# Exploring minibinder substitutions against a DUF2846 protein

The target is a DUF2846 domain-containing protein from Gammaproteobacteria.

Target sequence: MPRTHTWIGLFLALACLQGCAHTDPLAGQPFFTEPVHTAPDTATVYFVRQYRQLSPQFITEVHVDGKSLGGLPTGGYFKVDLPAGVHRVRSNKTSILTDEATREFDLTVAAGKNYFVVDQDLWSEPKDGLTLGEMSNDIYRGSRHYFRWALLPEDAVVPYMPKYRLAKPADAK

Starting binder: MEFLINVKDLNDDEARIALVMMKDEVKLEKKYLKDPSYALGIPKEDIEKGKRIAKEIVKYLEERLA

Here is the predicted structure of the unmutated complex.
């Protein structure tokens, strides 16, 4: 399979499909150690993309109030300070297997708090708390796949975060 | 979503790409069952369901592309 020249043009994000992800966009990025809040009159928002993804090689672009944070790979996070109030979040990606996967939602934040907004992939309809933005589709004989951004409590997320790396900001393209 | 289309609707070139991706998905689900700290608290039964469905998709695509 990887020996065919036709596949080179389709491997833009993945060079060779020899049973592995060949480029790690998080390579060398620092791991999360602890939540940090440095501006007391703002909220700190962590946008986290869980490791479990149907197609982990594709990058999710995240925008807040029309400004790009950059591309968010699986296993990555962004940390952003936002003023108290309501913010418009949009995420999207394109791939060979989809036209576009755009989710958009409002996020309300208060000064002095940390927020964990987690992009999750699930094979069962979510049962918990606060789903902010979601999509789903029947991908195989009635098996429905769910993608959602969820606002999760800090104590439910932070214990897992040592496995997560800070994603490169938009300027580092 | 990376996978917004049912696999029955993929053309052959897309199906070949999907086959490689679904084989990798099976490997990733096995990894997360072995070390759930990578799954950020997603229930084990959801991971097991995902592995089963990914394996079924692999089998379907292999038969289709044979």
């Amino acid at each position: 399979m990887p020996r065919t020249h036709t596949w080179i043009g389709l491997f833009l994000a993945l060079a060779c499909l020899q049973g592995c992800a060949h480029t790690d966009p998080l390579a060398g990025q620092p791991f999360f150690t602890e939540p940090v809040h440095t501006a007391p009159d703002t909220a700190t928002v962590y946008f986290v993309r869980q490791y479990r993804q149907l197609s982990p090689q594709f990058i999710t672009e995240v925008h807040v109030d029309g400004k790009s944070l950059g591309g968010l790979p699986t296993g990555g996070y962004f940390k952003v300070d936002l003023p108290a109030g309501v913010h418009r979040v949009r995420s999207n990606k394109t791939s060979i297997l989809t036209d576009e996967a755009t989710r958009e939602f409002d996020l309300t934040v208060a000064a002095g708090k940390n927020y964990f907004v987690v992009d999750q992939d699930l094979w069962s309809e979510p049962k918990d708390g606060l789903t902010l933005g979601e999509m789903s589709n029947d991908i195989y004989r009635g098996s429905r796949h769910y993608f959602r951004w969820a606002l999760l409590p800090e104590d439910a997320v932070v214990p897992y975060m040592p496995k997560y790396r800070l994603a490169k900001p938009a300027d580092a393209k | 979503m990376e996978f917004l289309i049912n696999v029955k609707d993929l053309n052959d070139d897309e199906a070949r790409i999907a086959l490689v991706m679904m084989k990798d998905e099976v490997k990733l689900e096995k990894k997360y069952l072995k070390d759930p700290s990578y799954a950020l608290g997603i229930p084990k039964e959801d991971i097991e369901k995902g592995k089963r469905i990914a394996k079924e998709i692999v089998k379907y695509l292999e038969e289709r592309l044979a």

All structures and binding outcomes here are computed, not measured.

## Round 1: leucine 4 to lysine

Q: Is changing binder leucine 4 to lysine predicted to improve on the starting design, our first baseline?

A: No, they are roughly equal, so the baseline stays. In the binder's opening loop, Leu4 rests against target Thr98, Ala101 and Met135. Lys4 finds no lasting partner, but new contacts from neighboring binder Phe3 may compensate.

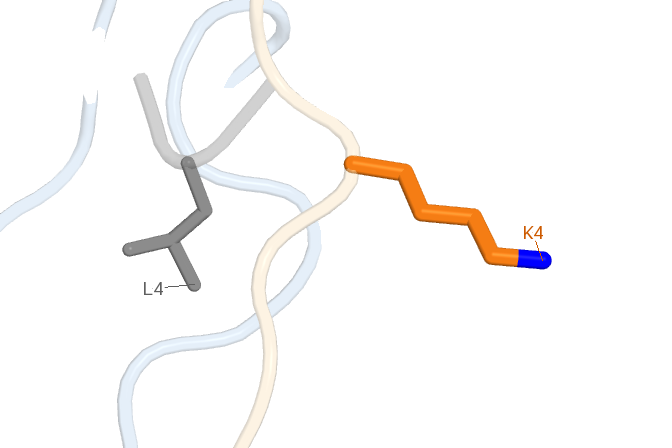
Leucine 4 to lysine is overlaid on the new pose, old side chain gray and new orange, with no target residue (otherwise blue) near enough to draw. Each close-up shows one of several predicted models, with close polar atoms joined by dashes; some don't hold up in repeat predictions, and the text doesn't count them.

## Round 2: asparagine 6 to serine

Q: Does changing binder asparagine 6 to serine strengthen predicted binding?

A: No, it about matches the baseline. Loop residue Asn6 hydrogen-bonds to target Asp138. Serine bonds to the backbone of target Ile139 instead, apparently a fair exchange.

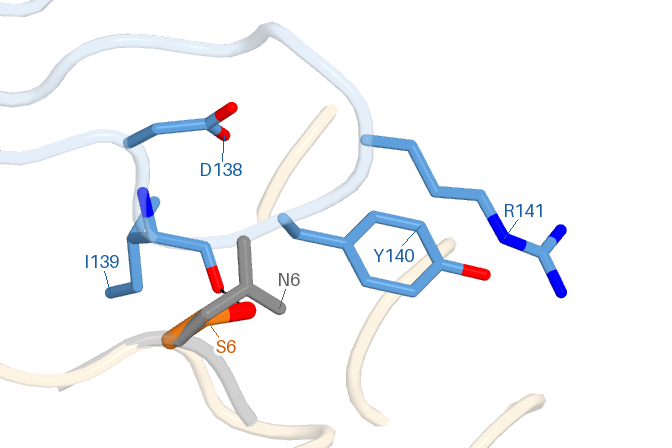
Asparagine 6 to serine appears beside target Asp138 and Ile139.

## Round 3: asparagine 6 to tryptophan

Q: Does changing binder asparagine 6 to tryptophan tighten the modelled grip?

A: Seemingly not; it loosens greatly. The hydrogen bonds to target Asp138 disappear, the ring meets target Leu97, and the binder shifts. This polar site probably accommodates bulk poorly.

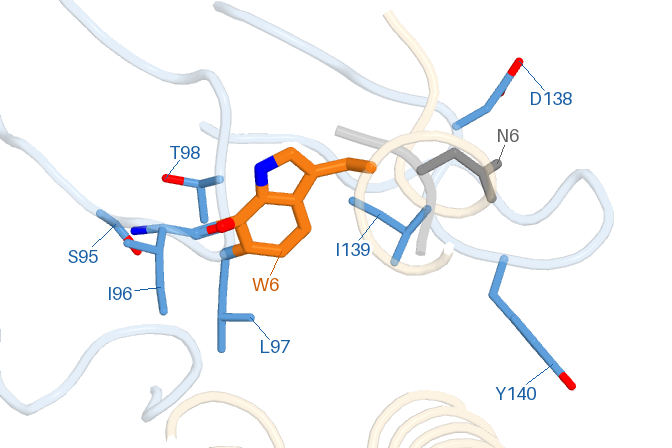
Asparagine 6 to tryptophan appears with target Leu97, Asp138 and Ile139.

## Round 4: asparagine 6 to isoleucine

Q: Is changing binder asparagine 6 to isoleucine a predicted improvement?

A: No, it is a step backward. Isoleucine's side chain cannot hydrogen-bond and only grazes target Asp138 and Ile139, suggesting that polarity matters here as well as size.

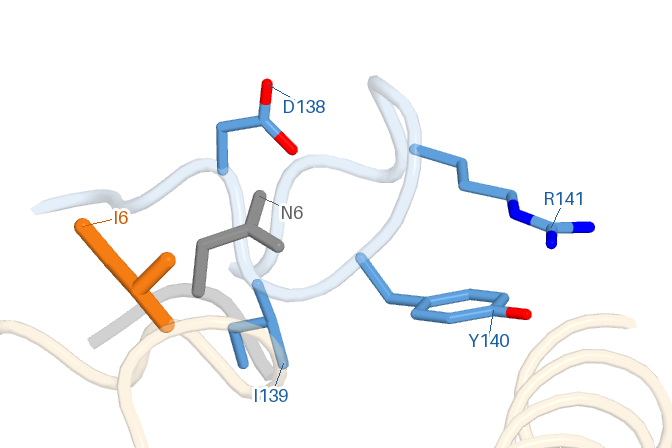
Asparagine 6 to isoleucine appears beside target Asp138 and Ile139.

## Round 5: alanine 18 to tyrosine

Q: Does changing binder alanine 18 to tyrosine bring stronger predicted binding?

A: No, it stays about level. This first-helix position goes from brushing target Leu97 to resting against it, but the binder shifts, perhaps offsetting the added contact.

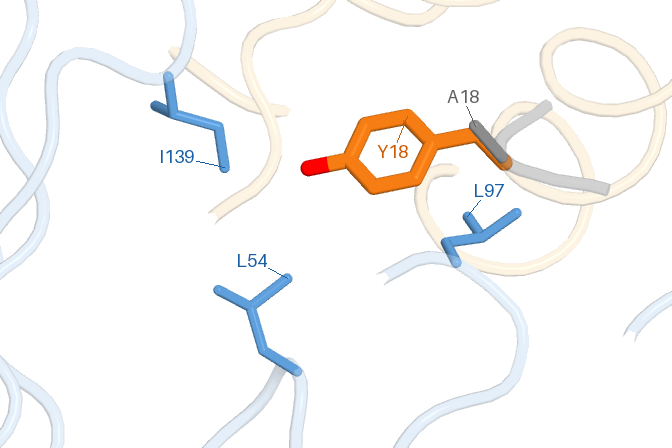
Alanine 18 to tyrosine appears with target Leu54, Leu97 and Ile139.

## Round 6: asparagine 6 to phenylalanine

Q: Is the binder expected to hold tighter after changing its asparagine 6 to phenylalanine?

A: Seemingly not; its predicted grip is far looser. The binder moves, and Phe6 merely skims target Leu97, with no bonds to target Asp138. As with tryptophan, a large ring seems a poor replacement for a small polar group.

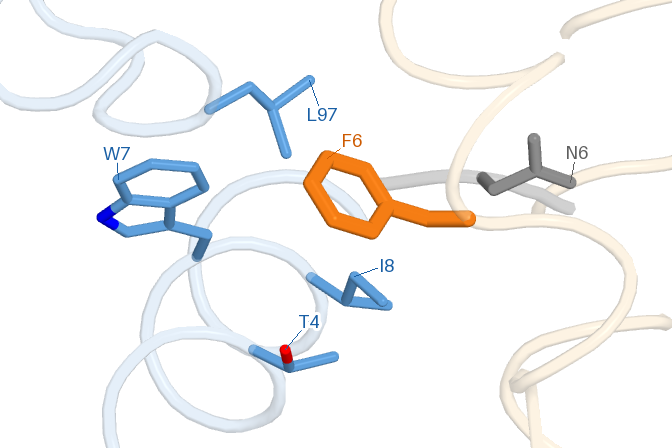
Asparagine 6 to phenylalanine is overlaid near target Trp7, Ile8 and Leu97.

## Round 7: phenylalanine 3 to asparagine

Q: Is changing binder phenylalanine 3 to asparagine predicted to beat the baseline?

A: No, they are roughly equal. This loop position trades target Leu97 and Ile139 for Asp99 as the binder resettles. Added contacts, including binder Met21 against target Ile96, may balance the loss.

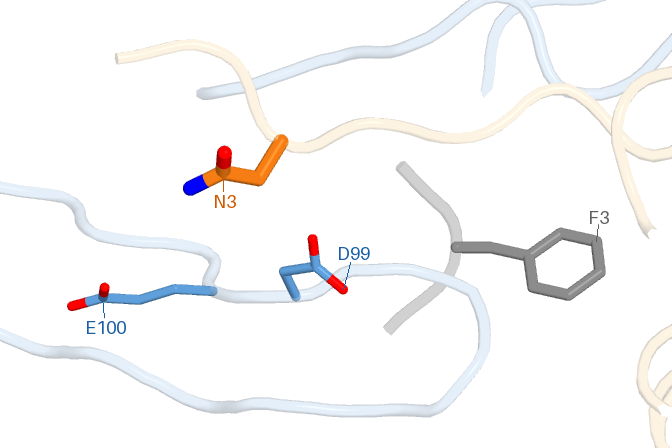
Phenylalanine 3 to asparagine is overlaid near target Asp99 and Glu100.

## Round 8: methionine 1 to tryptophan, isoleucine 57 to phenylalanine

Q: Does changing binder methionine 1 to tryptophan and isoleucine 57 to phenylalanine strengthen predicted binding?

A: No, it weakens. At the binder's tip, Met1 grazes target His145, whereas Trp1 lies against target Met135. In the second helix, Phe57 keeps target Tyr140 and adds Ile139. These gains do not explain the decline, and neither substitution can be blamed alone.

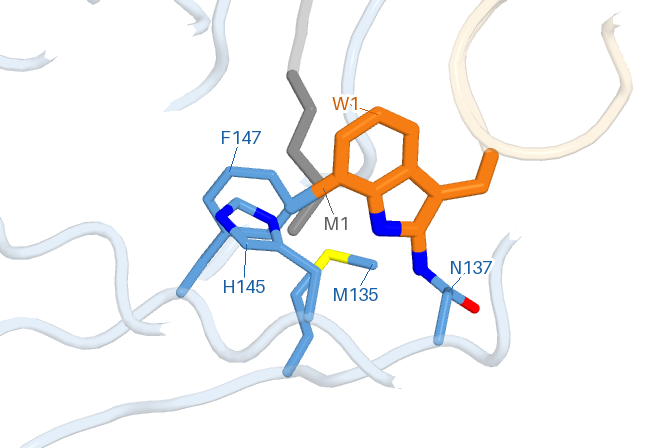
Methionine 1 to tryptophan is overlaid near target Met135 and His145.

## Round 9: glutamate 2 to glycine

Q: Does changing binder glutamate 2 to glycine tighten the modelled grip?

A: Seemingly yes, and this becomes the baseline. Glu2 forms salt bridges with target Arg49 and Lys93 but sits near the like-charged Asp121. Gly2 only brushes target Ser95, Leu97 and Thr98. Meanwhile, binder Leu4 gains a backbone hydrogen bond to target Leu97, and binder Glu25 pairs with target Arg52. Less repulsion or a more flexible loop may outweigh the lost bridges.

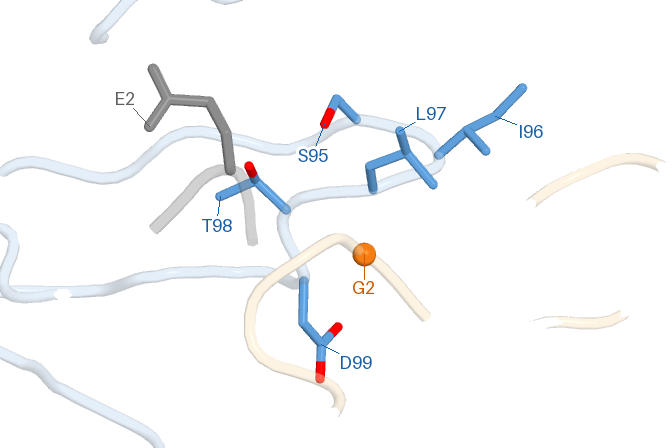
Glutamate 2 to glycine is overlaid near target Ser95, Leu97 and Thr98.

## Round 10: proline 43 to threonine

Q: Is changing binder proline 43 to threonine predicted to improve on the new baseline?

A: No, they are roughly equal. Neither residue at this loop position keeps contact with the target, which probably explains the indifference.

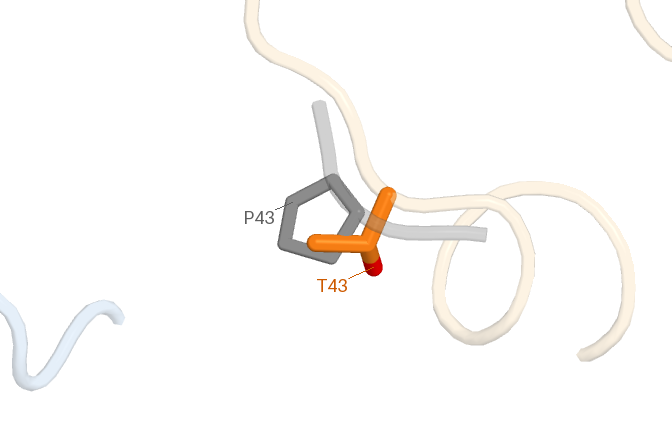
Proline 43 to threonine appears with no target residue near enough to draw.

## Round 11: isoleucine 5 to phenylalanine

Q: Does changing binder isoleucine 5 to phenylalanine bring stronger predicted binding?

A: Yes, and Phe5 joins Gly2 in the baseline. Ile5 hardly reaches target Asn137 and Ile139. Phe5 settles against target Leu97 and Ile139, while its backbone bonds to Asn137. The larger ring plausibly spans these two hydrophobic side chains better.

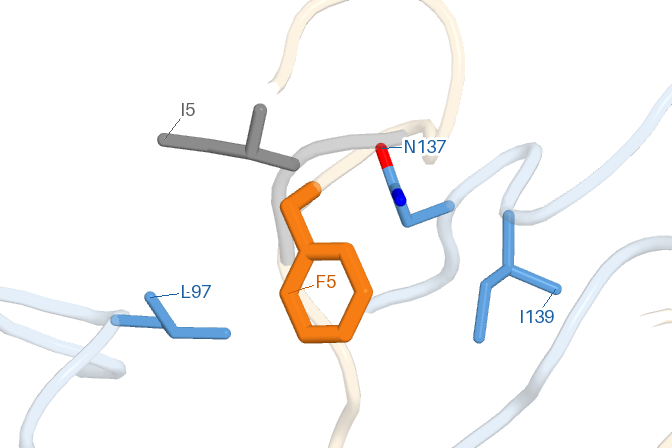
Isoleucine 5 to phenylalanine appears with target Leu97, Asn137 and Ile139.

## Round 12: lysine 31 to isoleucine

Q: Does changing binder lysine 31 to isoleucine give a firmer predicted hold?

A: Seemingly not; it stays similar. This first-helix position exchanges contact with target Tyr51 for Gln53, apparently without net benefit.

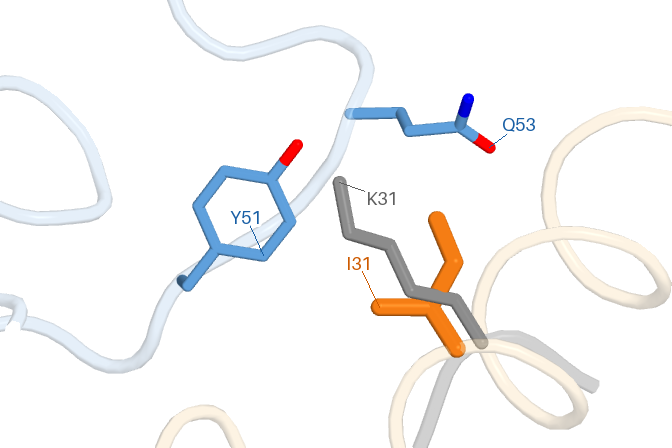
Lysine 31 to isoleucine appears with target Tyr51 and Gln53.

## Round 13: tyrosine 32 to glutamine

Q: Is changing binder tyrosine 32 to glutamine a predicted improvement?

A: No, the result is roughly equal. From the first helix, Tyr32 hydrogen-bonds to target Gln50 and the backbone of Tyr51, whereas glutamine only grazes Gln50. Those bonds appear dispensable.

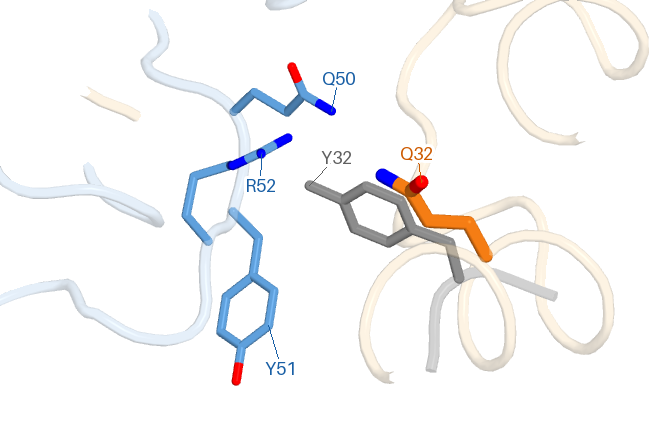
Tyrosine 32 to glutamine appears with target Gln50, Tyr51 and Arg52.

## Round 14: isoleucine 53 to glutamine

Q: Does changing binder isoleucine 53 to glutamine strengthen predicted binding?

A: No, it weakens. Both residues reach from the second helix to target Trp123 and Ser143. The likely difference is chemical: covering a polar amide without giving it a hydrogen-bond partner is costly.

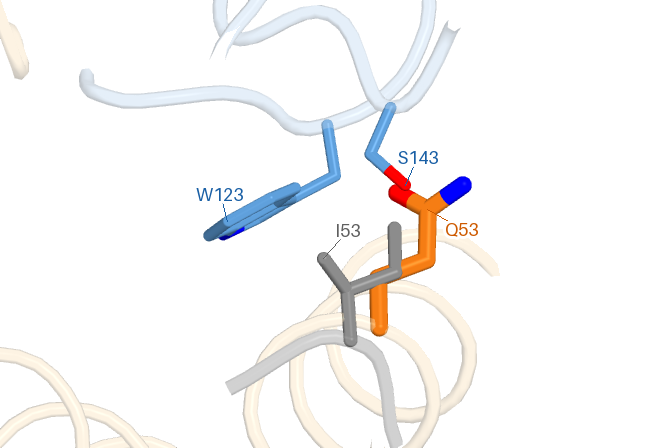
Isoleucine 53 to glutamine appears with target Trp123 and Ser143.

## Round 15: glutamate 56 to glutamine

Q: Does changing binder glutamate 56 to glutamine tighten the modelled grip?

A: Seemingly not; it loosens. This second-helix position actually meets target Tyr140 more fully, so contacts do not explain the result. The lost negative charge might matter.

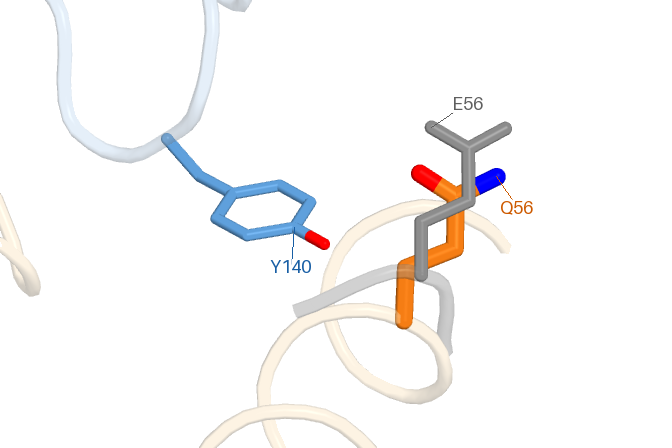
Glutamate 56 to glutamine appears beside target Tyr140.

## Round 16: glycine 50 to methionine

Q: Is changing binder glycine 50 to methionine predicted to beat the baseline?

A: No, it is a large step backward. Gly50, in the second helix, lightly touches target Trp123. Methionine presses against target Arg52 and Trp123, and binder Glu29 loses its hydrogen bond to that tryptophan. Glycine probably leaves room that these target side chains need.

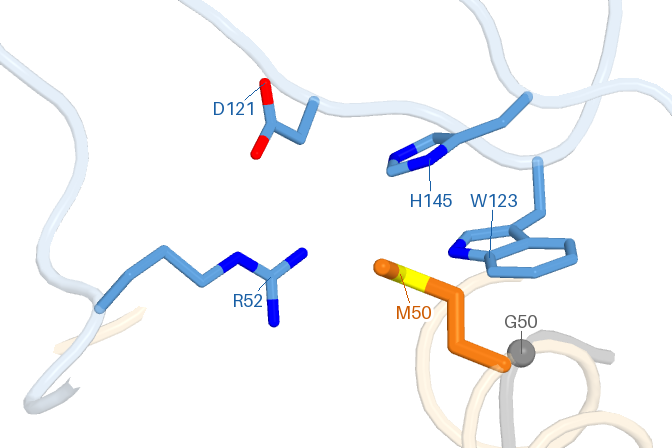
Glycine 50 to methionine appears with target Arg52 and Trp123.

## Round 17: glutamate 29 to lysine, tyrosine 32 to glutamine

Q: Does changing binder glutamate 29 to lysine and tyrosine 32 to glutamine strengthen predicted binding?

A: Yes, and both substitutions are kept. Lys29 gives up the hydrogen bond to target Trp123 and just reaches target Asp121, while Gln32 again only grazes target Gln50. Farther along, binder Pro36 gains contact with target Tyr160, and the backbone of binder Ser37 bonds to target Tyr164.

Since Gln32 alone changes little, Lys29 seems to contribute, independently or with its partner. Attraction to target Asp121 is possible, though that contact is faint.

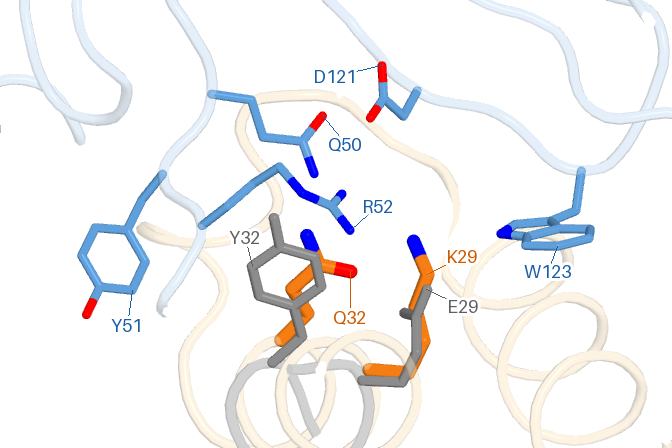
Glutamate 29 to lysine and tyrosine 32 to glutamine appear with target Gln50, Asp121 and Trp123.

## The resulting design

The best design carries Gly2, Phe5, Lys29 and Gln32, and its predicted binding is far better than the starting design's.

Final sequence: MGFLFNVKDLNDDEARIALVMMKDEVKLKKKQLKDPSYALGIPKEDIEKGKRIAKEIVKYLEERLA

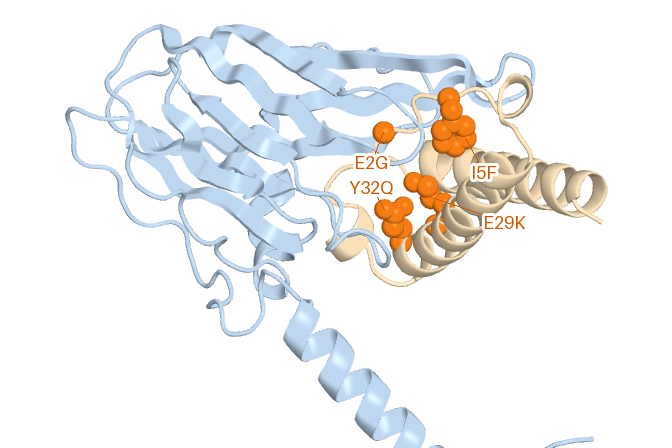
The whole complex shows the target in pale blue and the binder in pale orange, with side chains that differ from the start as orange spheres.

## What this target wants from a binder

The predictions favor an opening loop that hydrogen-bonds along target Asn137 to Ile139. Within that binder loop, they prefer glycine over glutamate at position 2, phenylalanine at 5 against target Leu97 and Ile139, and a small hydrogen-bonding residue, asparagine or serine, at 6.

In the binder's second helix, they favor tiny Gly50 and hydrophobic Ile53 beside target Trp123, along with acidic Glu56. In its first helix, they favor Lys29 paired with Gln32. The modelled interface also places binder Leu40 in a hydrophobic patch around target Val118, binder Tyr60 against target Tyr140, and binder Glu25 and Asp35 in salt bridges with target Arg52 and Lys163, although no round tests these positions.

The predictions argue against aromatic residues or isoleucine at binder position 6, bulk at 50, glutamine at 53 or 56, and Trp1 combined with Phe57. Added contact alone is an unreliable guide, since each side chain also needs the size and polarity that suit its site.